The target, a DUF2283 domain-containing protein: MRKIKYSKDVDILLIELSDKPIDYAEEEGQLIIHFSKEGEPVLIEILDAKDFIINSLSSLLKEEEVIIP

The starting design, an 87-residue minibinder: NKRRKSNGVPGPGAQQAIDLLAFLLRRLADRIRELRRRGISFEDYLRQNGVDPDADEVVPPVETEEDLIQEMNITLSYIMVVWLREQ

Predicted complex (target, then binder):
């Protein structure tokens, strides 16, 4: 099983943190975080991943005025 | 339903996931600065790591599965290529 997957046709980024069964999820803005029964994060689902990543990076890169290659 | 909206303060598990993602994004920013210094494009970086920039989806190579940072840098670089091609 792969830990990270991105599919451009749906623009969703999946980050698998654990092999434990998913029990419930919590929505945190563009994130859907899936948890085990014990409350351990198992999977992070990032909706509209392109926009999320670009907006996050714009803030982080602003300090050095780095131009994206 | 099993999906809940946050009440504005994430629980400990949610905060752990958010902190990890923030850490990975900072590592990507560091990688972007390095690629810029070296004159390496995102497409070249992907090819150097065995990823086809033209693929419809990315699944990082098996040899990187123990290094979440490396797998994330590869996947995020692919997302950046997709975004740049749409501009």

The binding site combined strand edges with a largely hydrophobic surface. The binder's first strand paired with the backbone of target Ala25 and Glu27, and its second strand with that of target Tyr6. Its first and third helices covered nonpolar target residues, including Ile4, Leu31, Phe52, Ile53 and Leu57. All structures and effects on binding described here were computed and have not been tested by experiment.

## Round 1: Met80 to Val

Changing Met80 to Val in the binder's third helix was predicted to be a neutral change. Methionine reached target Ile54 and Leu57, whereas the shorter valine kept only Ile54. New contacts elsewhere, including a salt bridge from binder Glu65 to target Arg2, brought no net gain. The starting sequence remained the working design.

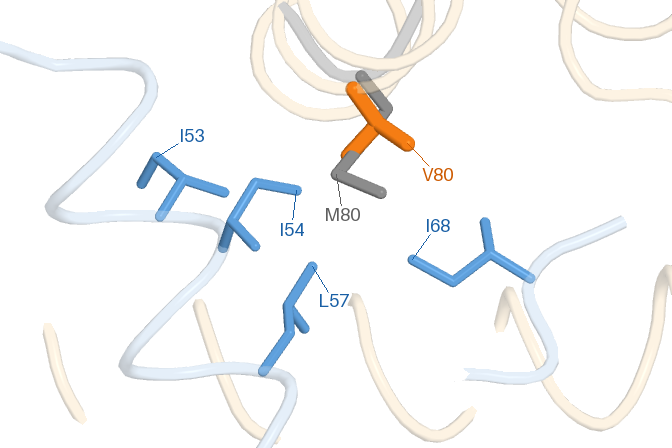
Met80 (gray) to Val (orange), with target Ile53, Ile54, Leu57 and Ile68 in blue. These views use one predicted model apiece and draw its polar contacts as dashes; only those that persist from model to model count as bonds in the text.

## Round 2: Arg33 to Leu

Arg33 to Leu, in the first helix, was likely neutral for predicted binding and was not kept. Arginine hydrogen-bonded to the backbone of target Leu60 and touched Leu61. Leucine, which has no side-chain donor, lost that bond but lay against target Leu61 and Glu64.

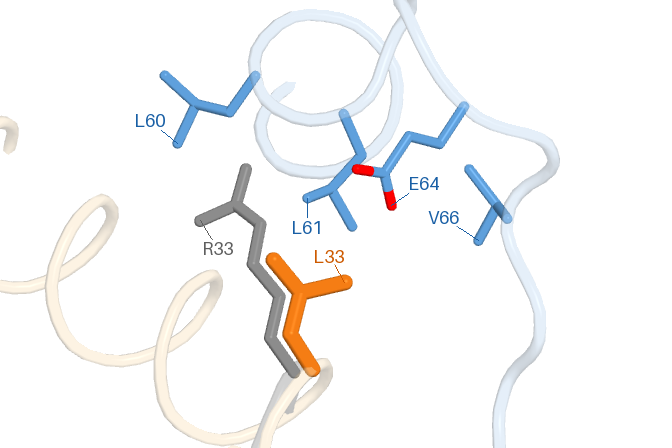
Arg33 to Leu, with target Leu60, Leu61 and Glu64.

## Round 3: Ser6 to Asn

Ser6 to Asn, in the loop after the first strand, left the binder's modelled hold about as it was. Both polar residues hydrogen-bonded to target Glu28. Asparagine also rested against it, but the backbone bond to target Glu27 was lost, perhaps an even trade. Serine stayed.

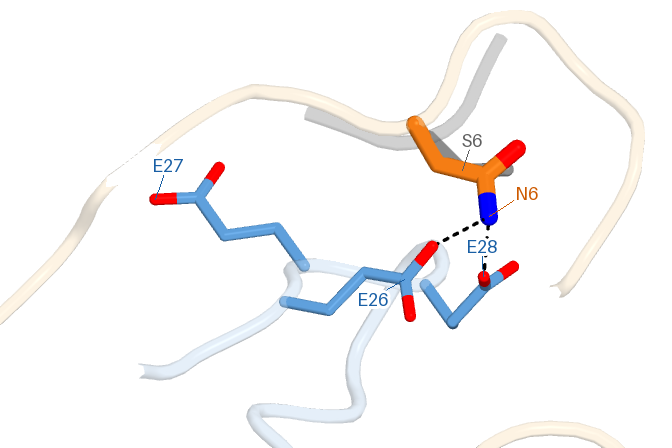
Ser6 to Asn, with target Glu26, Glu27 and Glu28.

## Round 4: Gln16 to Leu

With Gln16 changed to Leu in the first helix, the variant was predicted to bind about as well as the working design. Glutamine leaned on target Pro41, which leucine only grazed. The more hydrophobic side chain apparently found little to bury, and it was set aside.

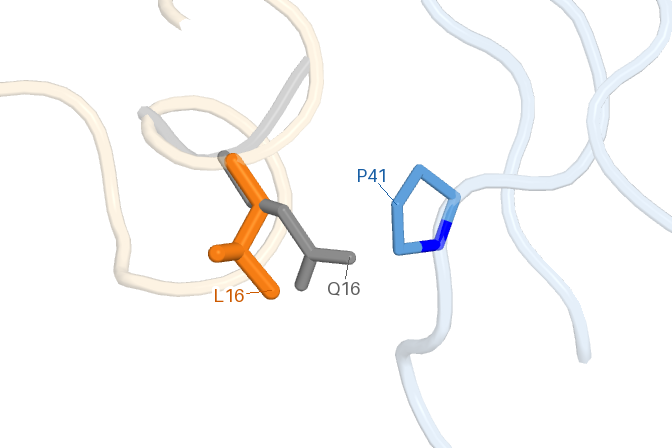
Gln16 to Leu, with target Pro41.

## Round 5: Arg33 to Met

After the substitution of Arg33 to Met, the binder was expected to bind much as before. Methionine gave up arginine's contacts with target Leu60 and Leu61 and found no stable partner, suggesting that those contacts contributed little. Arginine was retained.

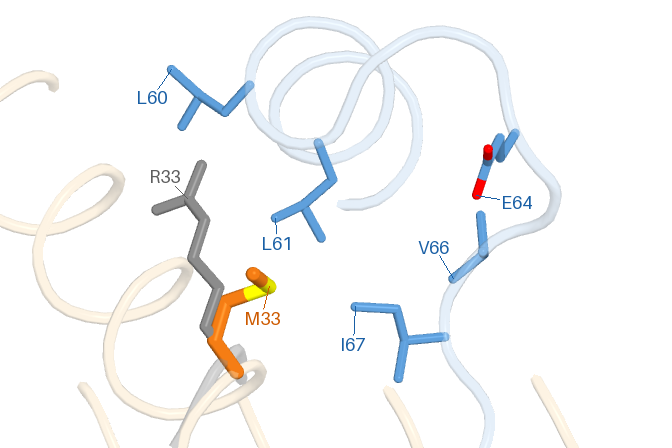
Arg33 to Met, with target Leu60, Leu61, Glu64 and Val66.

## Round 6: Gln16 to Glu

In the Gln16 to Glu variant, computed binding was about as strong as in the working design, which stayed unchanged. Glutamate has nearly the shape of glutamine and kept the contact with target Pro41. Its negative charge seemed to matter little here.

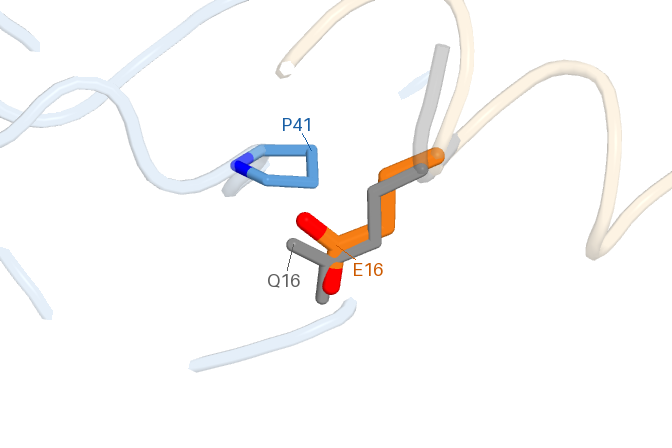
Gln16 to Glu, with target Pro41.

## Round 7: Leu21 to Phe

Leu21 to Phe, in the first helix, gave a worse predicted binder and was dropped. Leucine sat among target Leu31, Ile46 and Phe52, and the ring added Ile15 and Ile53 to those neighbours. Elsewhere, binder Leu25 lost target Ser56, and binder Asp56 came close to the like-charged target Asp9. The ring may have crowded an already filled pocket and shifted the binder, so touching more residues need not mean a better fit.

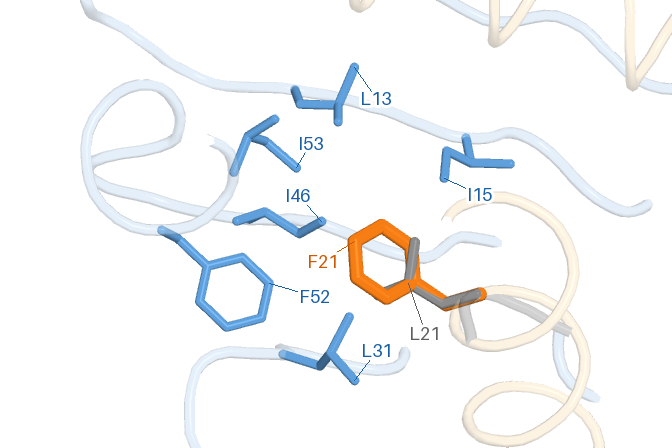
Leu21 to Phe, with target Ile15, Leu31, Ile46, Phe52 and Ile53.

## Round 8: Tyr78 to Leu

Tyr78 to Leu, in the third helix, was predicted to be detrimental to binding. Tyrosine lay against target Tyr6, whereas leucine met target Lys8 instead. Binder Leu25 and Arg33 also lost contacts with target Ser56, Leu60 and Leu61. Losing the contact between aromatic residues was a plausible cause, and tyrosine stayed.

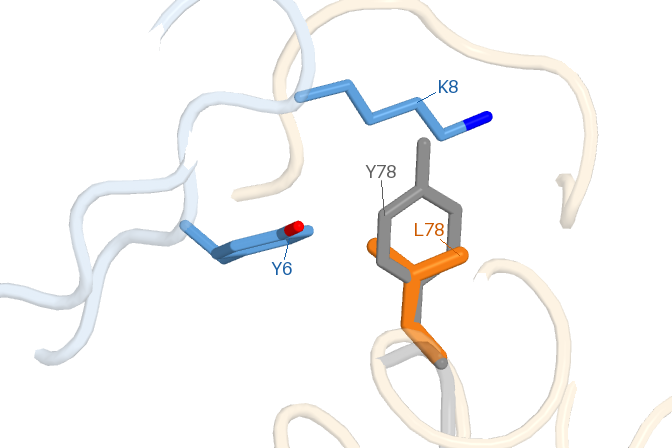
Tyr78 to Leu, with target Tyr6 and Lys8.

## Round 9: Ile18 to Pro

Ile18 to Pro loosened the modelled hold on the target and was rejected. Isoleucine only brushed target Glu28, Leu31 and Ile33. Proline settled against Ile33, but binder Pro10 lost target Glu28, binder Leu21 lost target Phe52, and binder Arg33 lost its hydrogen bond. Proline lacks the amide hydrogen that helical bonding needs, so it may have distorted the first helix.

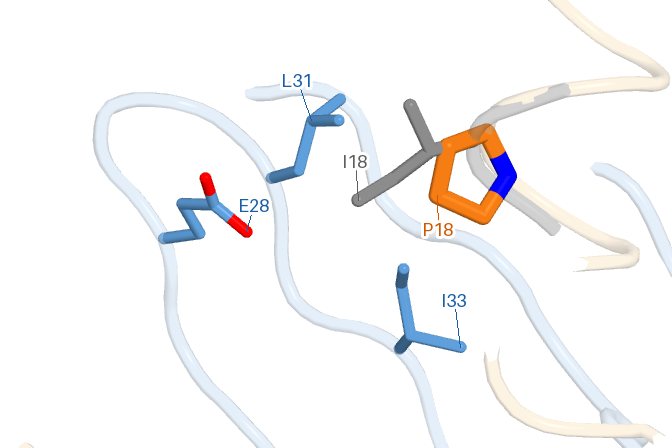
Ile18 to Pro, with target Glu28, Leu31 and Ile33.

## Round 10: Leu28 to Phe

The Leu28 to Phe variant was predicted to be a far better binder than the working design, and replaced it. From the first helix, both side chains contacted target Leu57. Elsewhere, binder Leu25 and Asp56 lost packing against target Ser56 and Lys8, respectively. The broad ring may have covered the hydrophobic surface more fully, but the contacts alone did not explain so large a gain.

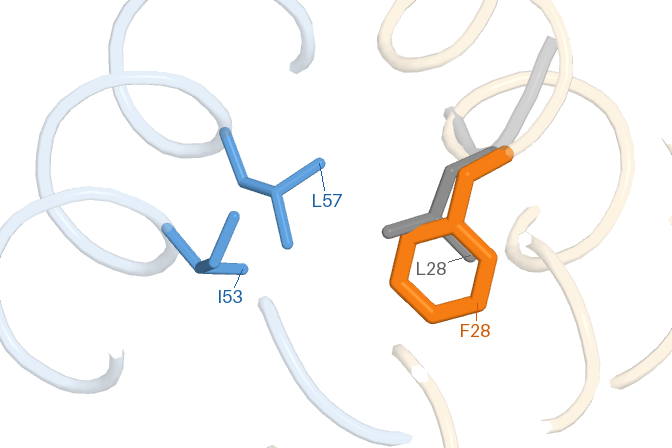
Leu28 to Phe, with target Ile53 and Leu57.

## Round 11: Ile18 to Met

With Ile18 changed to Met, the binder, now carrying Phe28, was expected to bind as before. Isoleucine skimmed target Leu31 and Ile33, while methionine made fuller contact with target Glu28 and Leu31. Unlike proline, methionine suits a helix, which may be why it was tolerated. It was not carried forward.

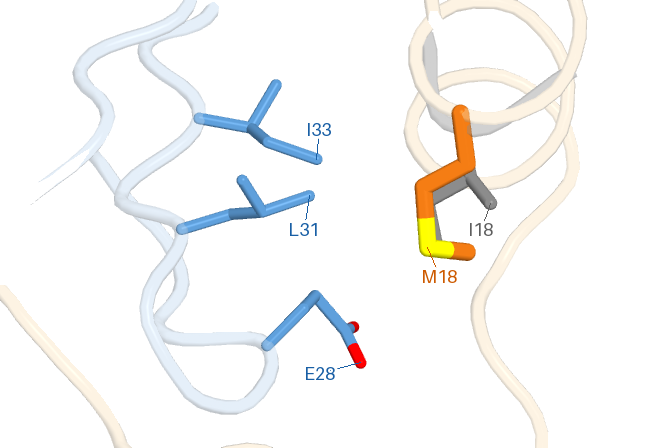
Ile18 to Met, with target Glu28, Leu31 and Ile33.

## Round 12: Leu25 to Phe

In the Leu25 to Phe variant, predicted binding roughly matched that of the working design. This first-helix leucine had only glancing contacts along the target helix, and phenylalanine pressed against target Phe52, Ile53 and Ser56. There appeared to be room for a ring but no benefit from it, so leucine stayed.

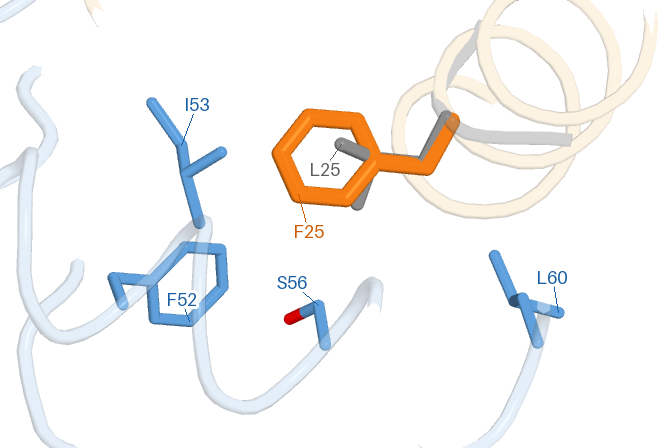
Leu25 to Phe, with target Phe52, Ile53, Ser56 and Leu60.

## Round 13: Pro60 to Ile

Pro60 to Ile, in the second strand, gave a better predicted binder and joined Phe28 in the working design. Proline rested against target Ile4, whereas isoleucine formed a backbone hydrogen bond with it. Binder Val62 also gained a backbone bond to target Arg2 and a contact with Ile4, although binder Glu57 lost its salt bridge to target Lys5. Isoleucine supplies an amide hydrogen and favors an extended backbone, so the gain probably came from longer strand pairing.

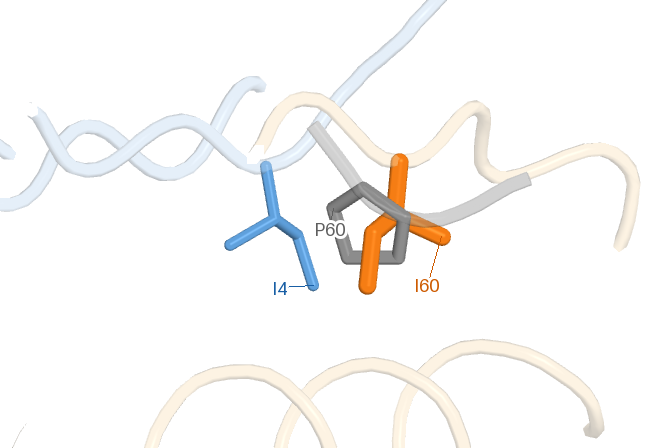
Pro60 to Ile, with target Ile4.

## Round 14: Glu57 to Phe

Glu57 to Phe, also in the second strand, was computed to be about neutral for binding and was not kept. The ring preserved glutamate's contact with target Ser7 but not its hydrogen bond. That bond may have been dispensable, or offset by a new contact between binder Phe42 and target Ile68.

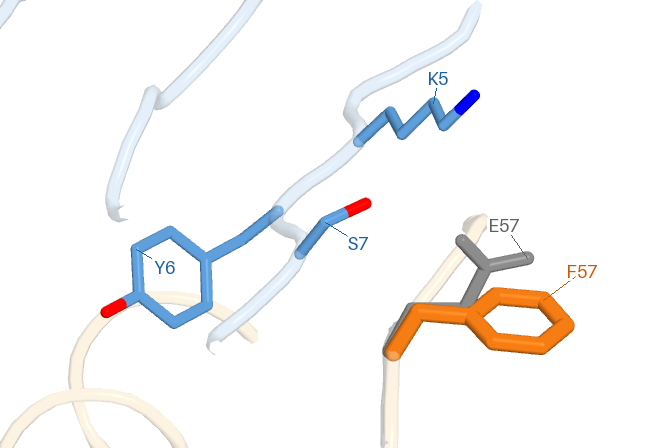
Glu57 to Phe, with target Lys5, Tyr6 and Ser7.

## Round 15: Glu65 to Ser

Glu65 to Ser, early in the third helix, left the predicted hold essentially unchanged. Each residue made only marginal contact with target Arg2, so removing the negative charge apparently cost little. The working design kept glutamate.

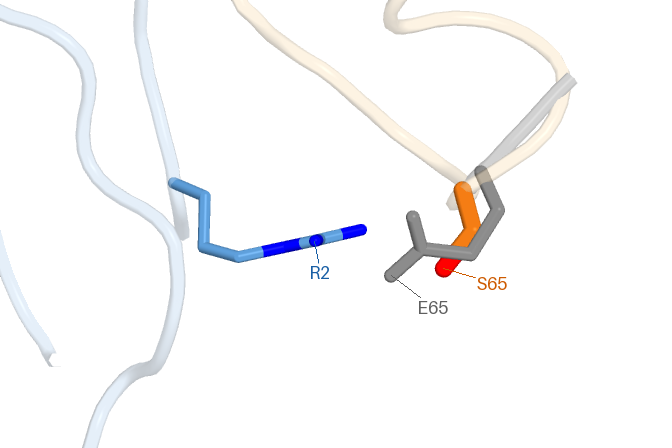
Glu65 to Ser, with target Arg2.

## Round 16: Arg4 to Glu

The Arg4 to Glu variant was modelled as about as good a binder as the working design. In the first strand, arginine touched target Tyr24 and made backbone bonds to Ala25 and Glu27. Glutamate scarcely reached Glu27, and binder Lys2 also lost its bond to target Ala25. New contacts from binder Ile32 and Arg36 to the target's C-terminal end may have compensated. The substitution was set aside.

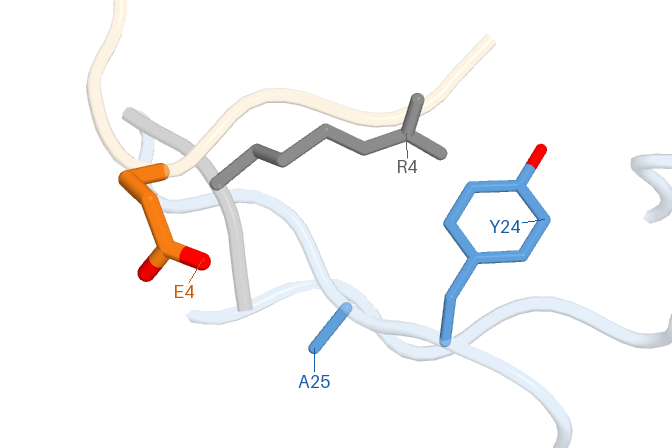
Arg4 to Glu, with target Tyr24 and Ala25.

## Round 17: Arg4 to Val

With Arg4 changed to Val, the binder was predicted to bind as before. Valine, which suits strands, kept the backbone bond to target Ala25 but lost arginine's contacts with target Tyr24 and Glu27. Arginine stayed, though neither replacement suggested that it was essential.

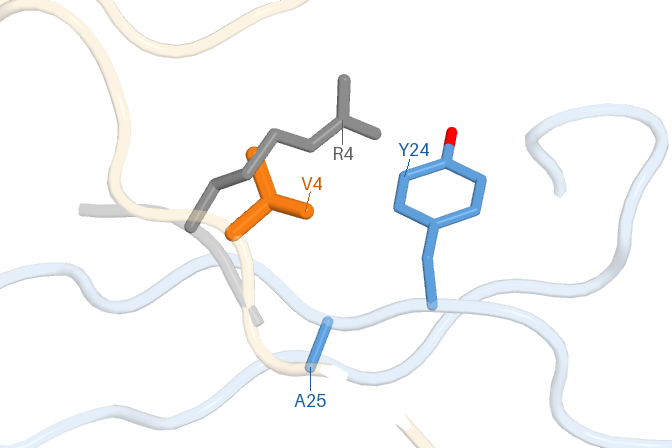
Arg4 to Val, with target Tyr24 and Ala25.

## Round 18: Tyr78 to Phe

In the Tyr78 to Phe variant, computed binding was about as strong as in the working design, which kept tyrosine. Phenylalanine preserved the contact with target Tyr6 and added Lys8. Set beside the poorer result for leucine in an earlier working design, this suggested that the ring mattered and the hydroxyl did not.

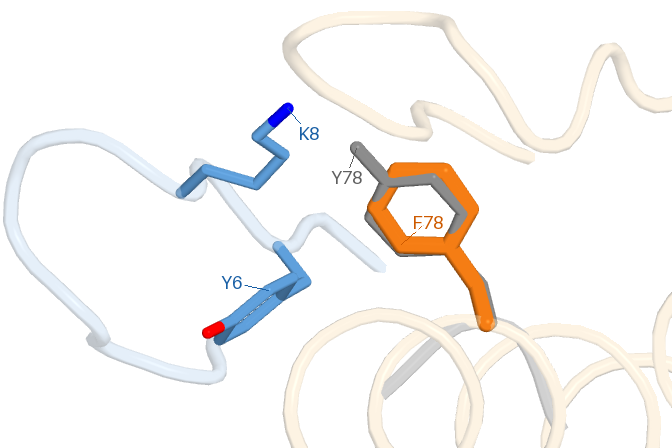
Tyr78 to Phe, with target Tyr6 and Lys8.

## Round 19: Ile32 to Val

Ile32 to Val, in the first helix, was probably a neutral change for predicted binding and was not adopted. Isoleucine spanned target Leu57 and Leu61, while valine, a carbon smaller, reached only Leu57. Binder Leu25 gained contact with target Phe52, and binder Arg4 lost its backbone bond to target Ala25, with no evident net effect.

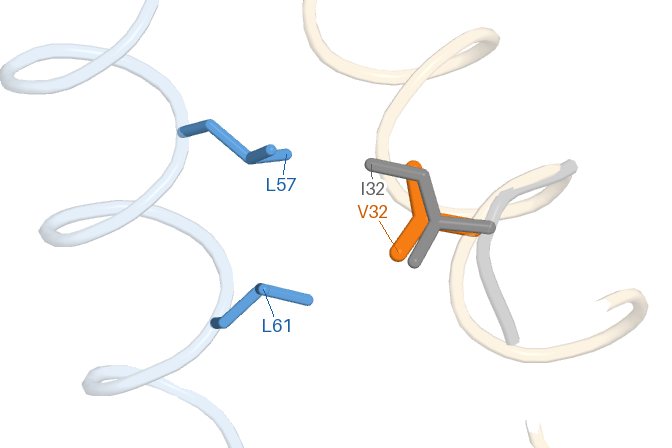
Ile32 to Val, with target Leu57 and Leu61.

## The final design and what the target favors

The best design carried Leu28 to Phe and Pro60 to Ile, and was predicted to bind far better than the start, with a confidently modelled interface.

Its sequence: NKRRKSNGVPGPGAQQAIDLLAFLLRRFADRIRELRRRGISFEDYLRQNGVDPDADEVVIPVETEEDLIQEMNITLSYIMVVWLREQ

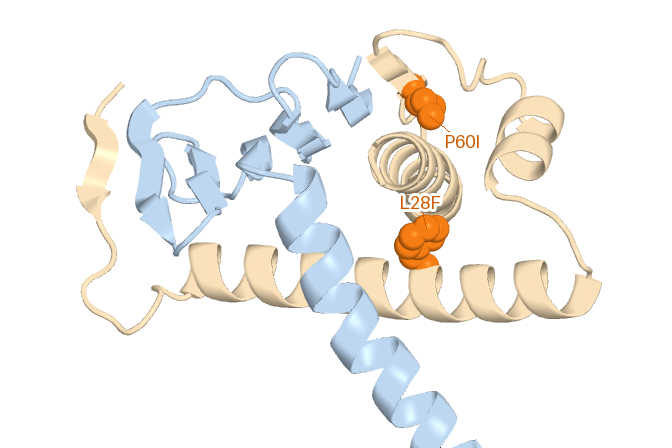
The whole final complex, with the target in pale blue, the binder in pale orange and the side chains that differ from the start as orange spheres.

The predictions favored hydrophobic helical faces with side chains sized to each site. On the binder, that meant phenylalanine at position 28 against target Leu57, leucine at 21 among target Leu31, Ile46 and Phe52, and an aromatic ring at 78 beside target Tyr6. They also favored extended backbone pairing along the target's N-terminal stretch from Arg2 to Lys8, with a strand-forming residue such as isoleucine at binder position 60.

Binder Ala17, Met72, Ile79 and Trp83 supplied further nonpolar contacts, and binder Glu86 formed a salt bridge with target Lys50, but these positions were never varied. Binder positions 4, 6, 16, 25, 32, 33, 57, 65 and 80 accepted the substitutions tried without clear gain or loss.

The predictions argued against proline at binder position 18 in the helix or 60 in the pairing strand, against a bulky ring at 21, and against trading the ring at 78 for leucine.